Mutating a minibinder against a universal stress protein

The target is a universal stress protein from Actinomycetes: MDAQRTVLVGTDGSASSFTAVERAARLAADTRADLVIVCAYQPLSGPELVRAQEELGEEAYQVVGSAPAEESLRAARARAEAQGAAHVQLRAVEGDPVTVLVRVARECSADLLVVGNRGLRSLAGRLLGSVPADVARKAGVDVLIVHTT

The starting binder is: SNLNFPEDDPELKKFVKKAEKKAKNYAGDKKAFRKFIREVRKYLKKKGVSTSDRKKFALLLIAIQRGEV

Backbone model:
Amino acid sequence: MDAQRTVLVGTDGSASSFTAVERAARLAADTRADLVIVCAYQPLSGPELVRAQEELGEEAYQVVGSAPAEESLRAARARAEAQGAAHVQLRAVEGDPVTVLVRVARECSADLLVVGNRGLRSLAGRLLGSVPADVARKAGVDVLIVHTT
Amino acid sequence: SNLNFPEDDPELKKFVKKAEKKAKNYAGDKKAFRKFIREVRKYLKKKGVSTSDRKKFALLLIAIQRGEV
């Protein structure tokens, strides 16, 4: 082991994405790699934000800014630590999920990018152009697609 | 709706449809609506729904109770 390796995993806060987090964490622990967990988020437009705050009051936290992503990242960190990952970093990053994953992979010089297979299958049958497929084409690093069903 | 909920969870689909129908009942009552939204969020989180989809659904329920959809 002559260089520190980095495993990057994306989460959207779903139960299936946490399965991918656990697999990535096990790989990081087994190889003594750093683990970076990233959650992309897209804030509301100005008018949408005002409307949501007016209607939700105290409950607006679930739709405002990076707060929902940060909640998901804390849950993902707990799962990663339970799998033995020792060096876990969390990134809440504004943007489209594919763009964010590819950018963070470059910024942290990831050796492996882990995503769940749920993005290959969606409620509307959106298999083509899904996050895992687009990530695999654009990442420029090895990609592991975890079976999460 | 075009929300990205798991297709293979009929209990979740049933809950979502019921919540959409119920949202109309809270027009003009923000306190009751916020309590309802909190309960919906807790259920969706328990069912493992993504943060993005939970957000989209909350926004949809806002639109429904306002009569905008």

All structures and binding effects here are computed, and would need experiments to confirm them.

The first design mutates the binder's Glu39 to Lys and Gln65 to Val, and predicted binding is improved. Position 39 makes no lasting contact either way. In helix 3, valine gives up glutamine's hydrogen bond to target Glu55 and only grazes it. Meanwhile, binder Lys30 and Phe33 settle against Glu55, and Arg66 gains a salt bridge to target Glu54, which may more than compensate. This design becomes the incumbent.

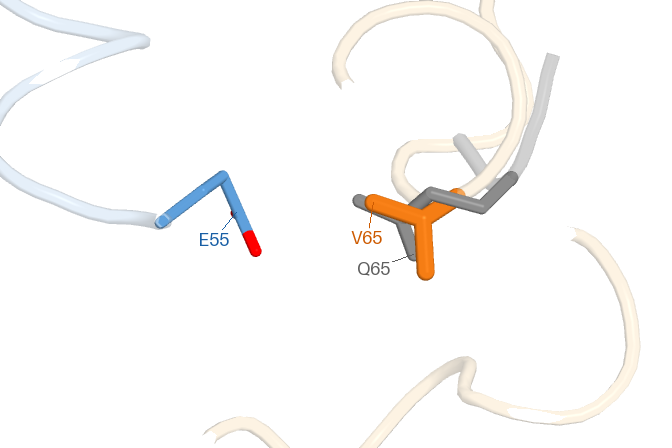
Gln65 to Val beside Glu55, with the old side chain gray, the new one orange and target residues blue. Throughout, dashed lines are the polar contacts of just the one model drawn; the discussion ignores those that don't recur across predictions.

Phe5 to Lys with Leu59 to Trp ranks far worse. Leu59, in helix 3, rests on target Leu44 and Val63. Tryptophan also reaches target Glu48, Arg51 and Ala52, but binder Lys30, Phe33 and Lys55 lose packing, suggesting that its bulk disturbs the fit. Lys5, in a loop, also brings a like charge near target Arg118.

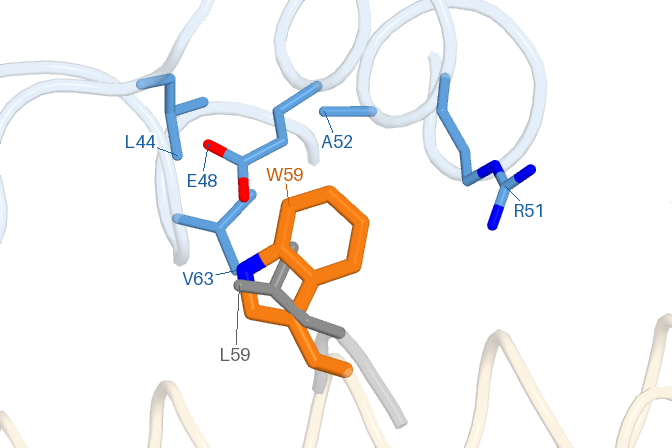
Leu59 to Trp among target Leu44, Glu48, Arg51, Ala52 and Val63.

With Phe33 to Leu and Leu59 to Lys, predicted binding is sharply reduced. The binder cannot be placed reliably, so only the old contacts offer clues. Phe33, in helix 2, lay against target Glu55 and Leu56. Shrinking it could matter, as could putting a charge against the hydrophobic target residues Leu44 and Val63.

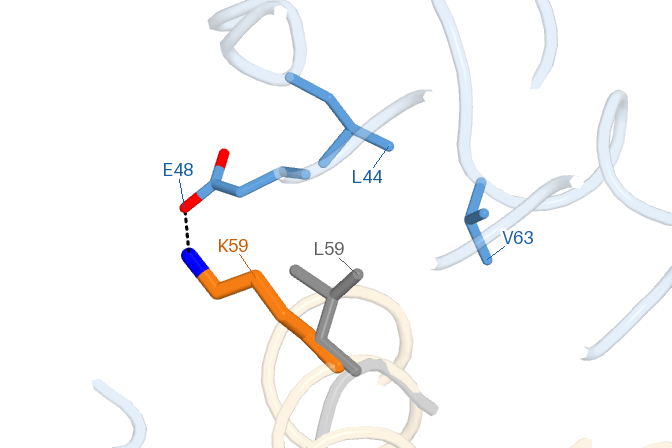
Leu59 to Lys, with target Leu44, Glu48 and Val63.

Phe33 to Trp plus Lys55 to Arg comes out behind in the prediction. Trp33 stays on target Leu56 and hydrogen-bonds to the Glu55 backbone. In helix 3, Arg55 keeps lysine's hydrogen bond to the target Gln42 backbone and adds bonds to the Pro43 and Val63 backbones. Yet binder Lys30 and Ile62 lose packing, so the larger side chains may fit less well.

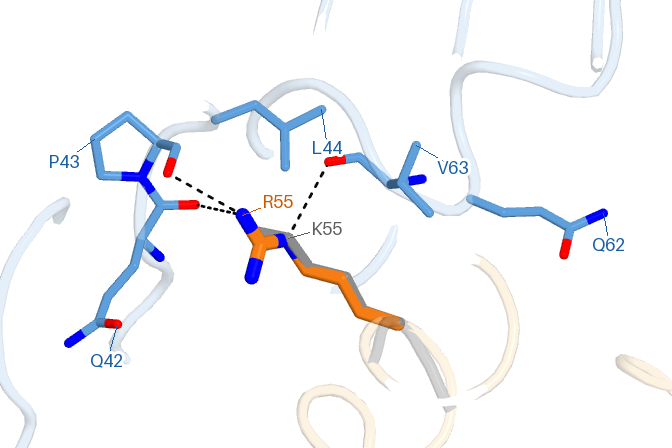
Lys55 to Arg near target Gln42, Pro43, Leu44 and Val63.

Asn4 to Asp with Lys55 to Asp is predicted to be strongly deleterious. Asp4 picks up target Leu123. Asp55 touches target Val63 and Pro68 but loses Leu44 and the bond to Gln42, as expected of a short acid that cannot donate to a backbone carbonyl. Binder Arg41 also loses its salt bridge to target Glu71.

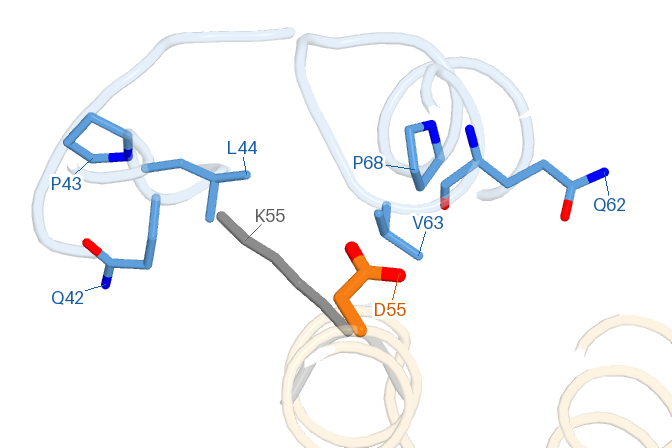
Lys55 to Asp, with target Gln42, Leu44, Val63 and Pro68.

Combining Phe5 to Tyr, Ser52 to Asp and Leu59 to Phe has a negative predicted effect. Neither Tyr5 nor Asp52 holds a contact. Phe59 adds target Glu48 and Ala52 to leucine's partners, while binder Lys30, Phe33 and Ile62 lose packing. This echoes tryptophan and suggests that aromatic rings suit the site poorly.

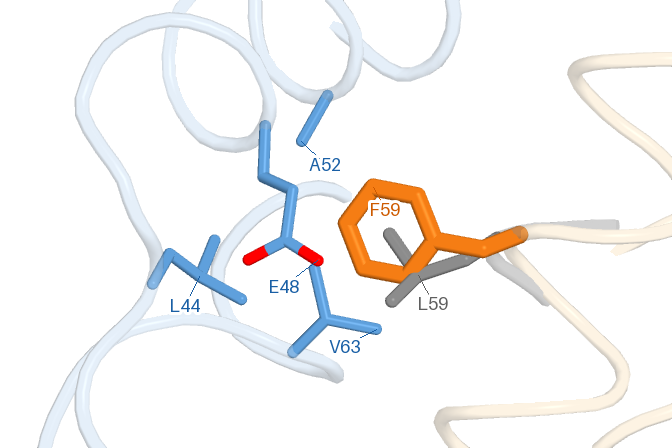
Leu59 to Phe among target Leu44, Glu48, Ala52 and Val63.

Glu7 to Asp and Lys55 to Pro together rank much worse, and no trustworthy arrangement emerges. Glu7, in a loop, only brushed target Arg118, so proline is the likelier cause. It removes the side chain that reached target Gln42, Leu44 and Val63, and probably distorts helix 3.

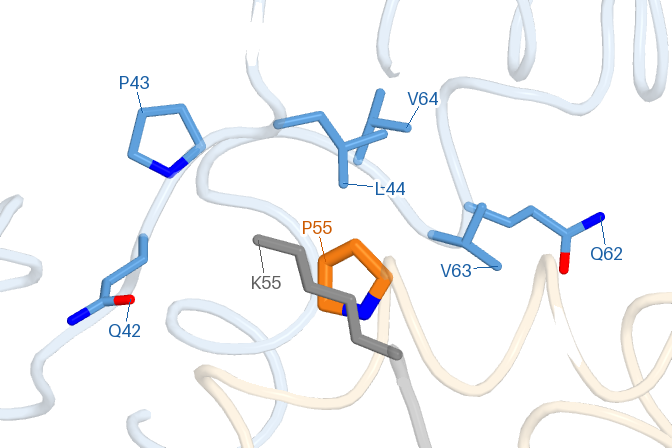
Lys55 to Pro, with target Gln42, Leu44 and Val63.

Predicted binding is reduced by Gly48 to Gln with Val65 to Pro. In the loop before helix 3, Gln48 preserves the backbone hydrogen bond to target Ala15 and adds packing there. Pro65 loses touch with target Glu55, as does the packing from binder Lys30 and Phe33. Proline may unsettle the helix, or the loop may need glycine's flexibility.

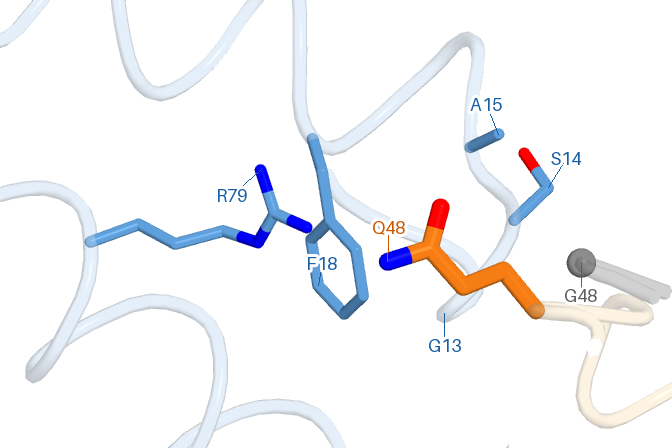
Gly48 to Gln near target Gly13, Ser14 and Ala15.

Ser52 to Arg with Arg66 to Pro falls far behind in the prediction, leaving the binder's placement uncertain. Ser52 made only glancing contact with target Asp12. Arg66, late in helix 3, formed salt bridges to target Glu54 and Glu55, which proline cannot replace. That is a plausible cause, though Arg52 may contribute.

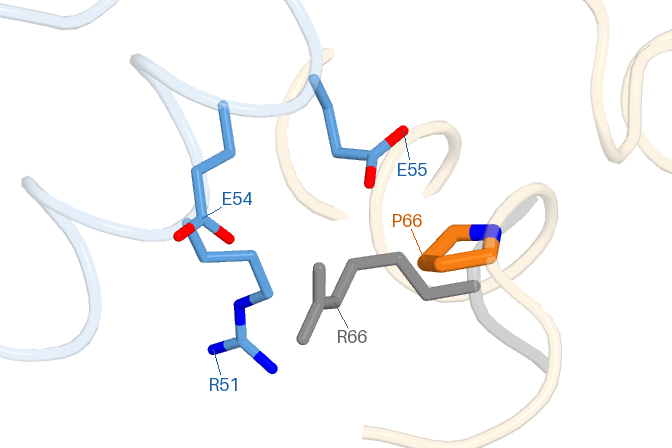
Arg66 to Pro, with target Arg51, Glu54 and Glu55.

Ser52 to Glu together with Ala58 to Ile is predicted to be beneficial. Glu52 lies against target Gln42 and hydrogen-bonds to its backbone, a reach the shorter aspartate apparently lacked. Further along helix 3, Ile58 turns alanine's faint contact with target Val63 into hydrophobic packing. Either could explain the gain, and both enter the incumbent.

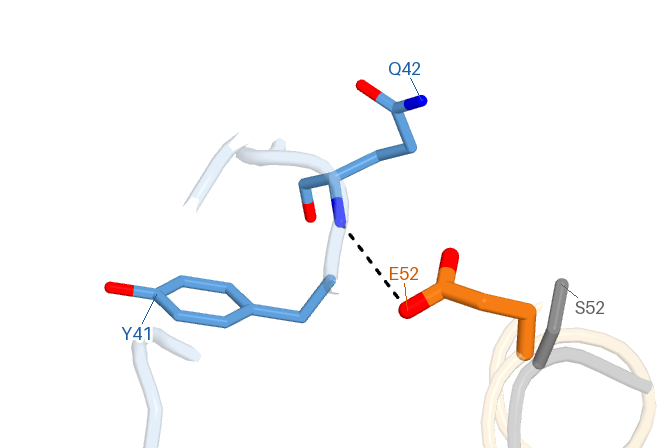
Ser52 to Glu beside target Tyr41 and Gln42.

Arg41 to Lys with Lys45 to Ile, both in helix 2, ranks better. Lys41 keeps the salt bridge to target Glu71 and the packing on Gln62, but drops the hydrogen bond to Gln62. Ile45 surrenders its position's bridge to Glu71, suggesting that one cation there is enough. Elsewhere, binder Arg54 bonds to target Ser72 and Lys55 meets target Pro68. Both mutations are carried forward.

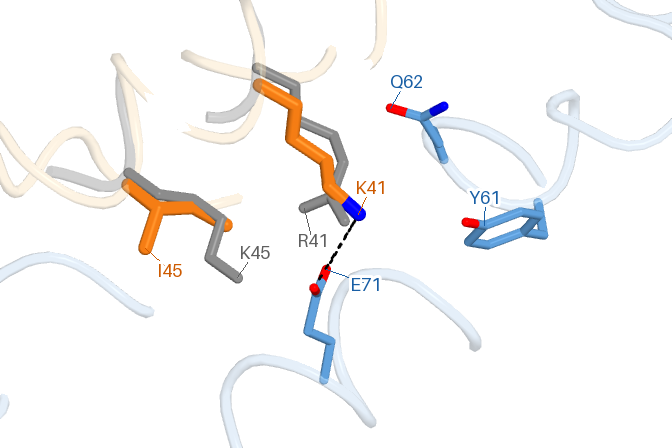
Arg41 to Lys and Lys45 to Ile near target Tyr61, Gln62 and Glu71.

Leu3 to Phe and Phe36 to Leu leave predicted binding essentially unchanged. Neither position engages the target before or after, and a new hydrogen bond from binder Arg34 to the target Glu54 backbone brings no evident benefit. The incumbent stays.

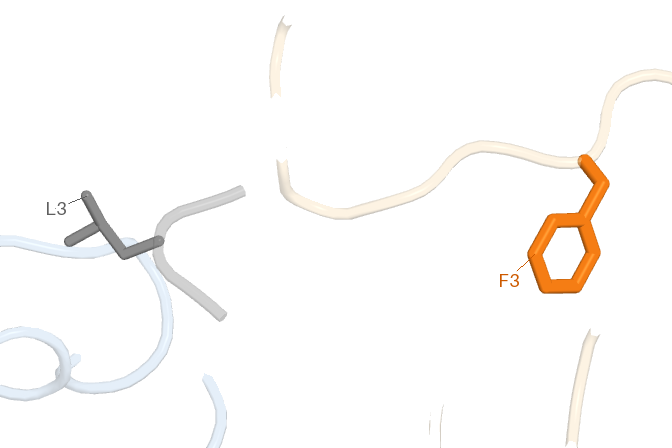
Leu3 to Phe, with the old binder laid onto the new pose and no target residue near enough to draw.

For Lys41 to Tyr with Arg66 to His, the predicted effect is negative. Tyr41 hydrogen-bonds to target Glu71 and His66 to target Glu55, but the salt bridges from both positions disappear. Largely neutral side chains probably complement these acidic patches less well, although the two losses cannot be separated.

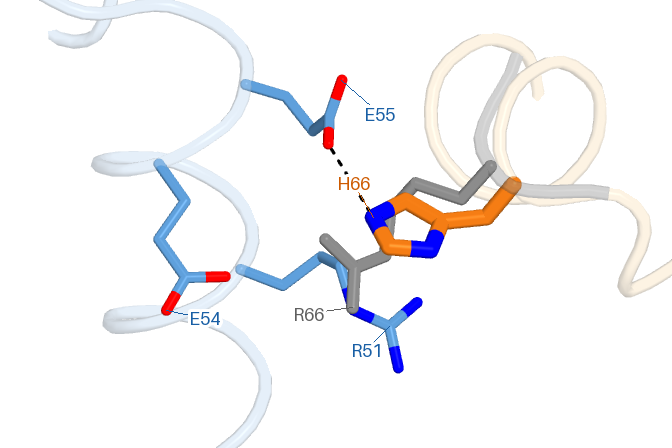
Arg66 to His beside target Arg51, Glu54 and Glu55.

Asn4 to Lys with Thr51 to Ile is predicted to be about neutral and is not retained. Position 4 remains off the interface. At the start of helix 3, Ile51 keeps the backbone-to-backbone bond with target Asp12 but loses threonine's hydroxyl bonds to Asp12 and Ser72. Broader packing, extending to target Gly13 and Ala69, seems to offset this.

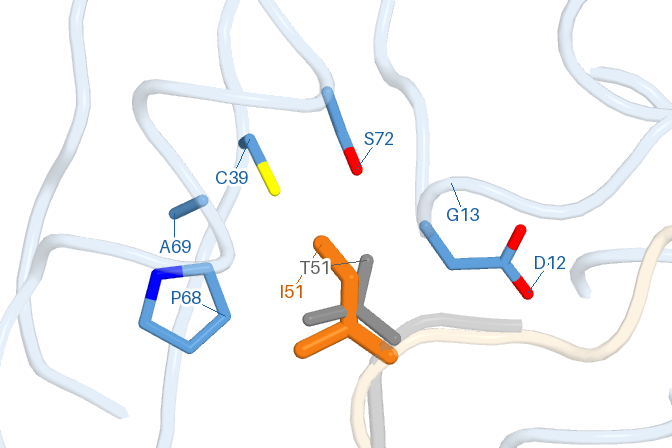
Thr51 to Ile among target Asp12, Gly13, Pro68, Ala69 and Ser72.

The design with Leu3 to Gln, Arg34 to Trp and Ser50 to Lys ranks far worse. Gln3 is out of contact, and Lys50, in a loop, adds target Ser14 to its contact with Asp12. Trp34, in helix 2, still covers target Leu56 and Glu59 but loses arginine's hydrogen bonds to the Glu55 and Leu56 backbones. Losing those bonds and a positive charge in acidic surroundings is the likeliest explanation.

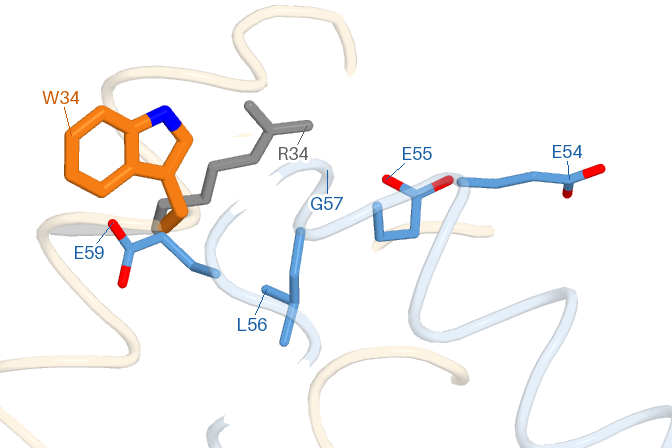
Arg34 to Trp near target Glu55, Leu56 and Glu59.

Pro6 to Ala, Ile45 to Val and Ala63 to Leu come out ahead in the prediction. Ala6 and Val45 have no persistent target contact. Leu63, in helix 3, reaches target Arg51 where alanine did not, while binder Glu68 loses its salt bridge to that arginine. The new packing may be responsible, but is not tested alone. All three are kept.

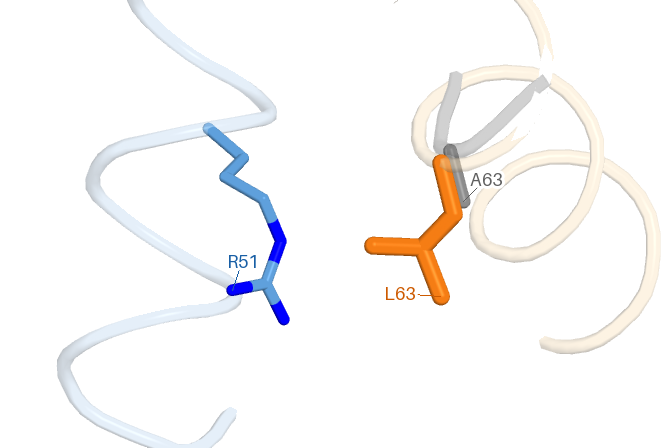
Ala63 to Leu against target Arg51.

This design is the best overall, ranking far better than the start with a confidently predicted interface: SNLNFAEDDPELKKFVKKAEKKAKNYAGDKKAFRKFIRKVKKYLVKKGVSTEDRKKFILLLILIVRGEV

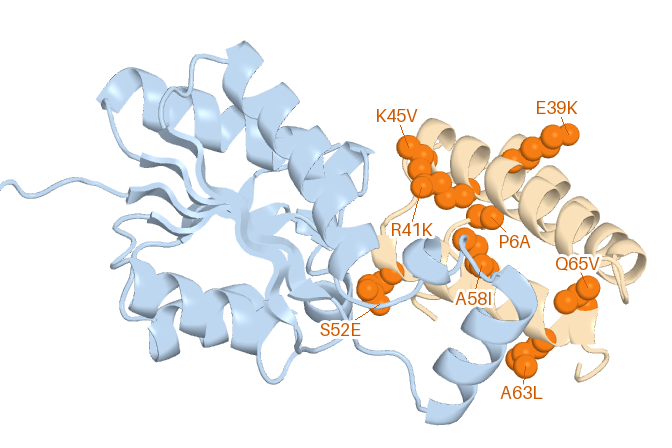
The final complex, with the target pale blue, the binder pale orange and side chains that differ from the start as orange spheres.

The predictions favor a binder that covers the target's hydrophobic residues with well-fitted side chains: Phe33 and Ile37 on target Leu56, Ile58 on Val63, Leu59 on Leu44, and Ile62 and Leu63 along the helix bearing Arg51. Around these, they favor positive charges, with Lys30 and Arg66 facing target Glu55, Arg38 facing Glu59 and Lys41 facing Glu71. They also favor hydrogen bonds to the target backbone, from Arg34 to Glu55 and Leu56, from Glu52 and Lys55 to Gln42, and from the main chain of Gly48 and Thr51 to Ala15 and Asp12. Position 51 accepts threonine or isoleucine, and positions 45 and 65 manage with valine.

Since mutations always come in groups, the cautions are inferences. The predictions argue against aromatic or charged residues at 59, replacing Lys55, removing the charges at 34, 41 or 66, and proline in helix 3. Extra contacts from a bulkier side chain are a poor guide when its neighbours lose theirs.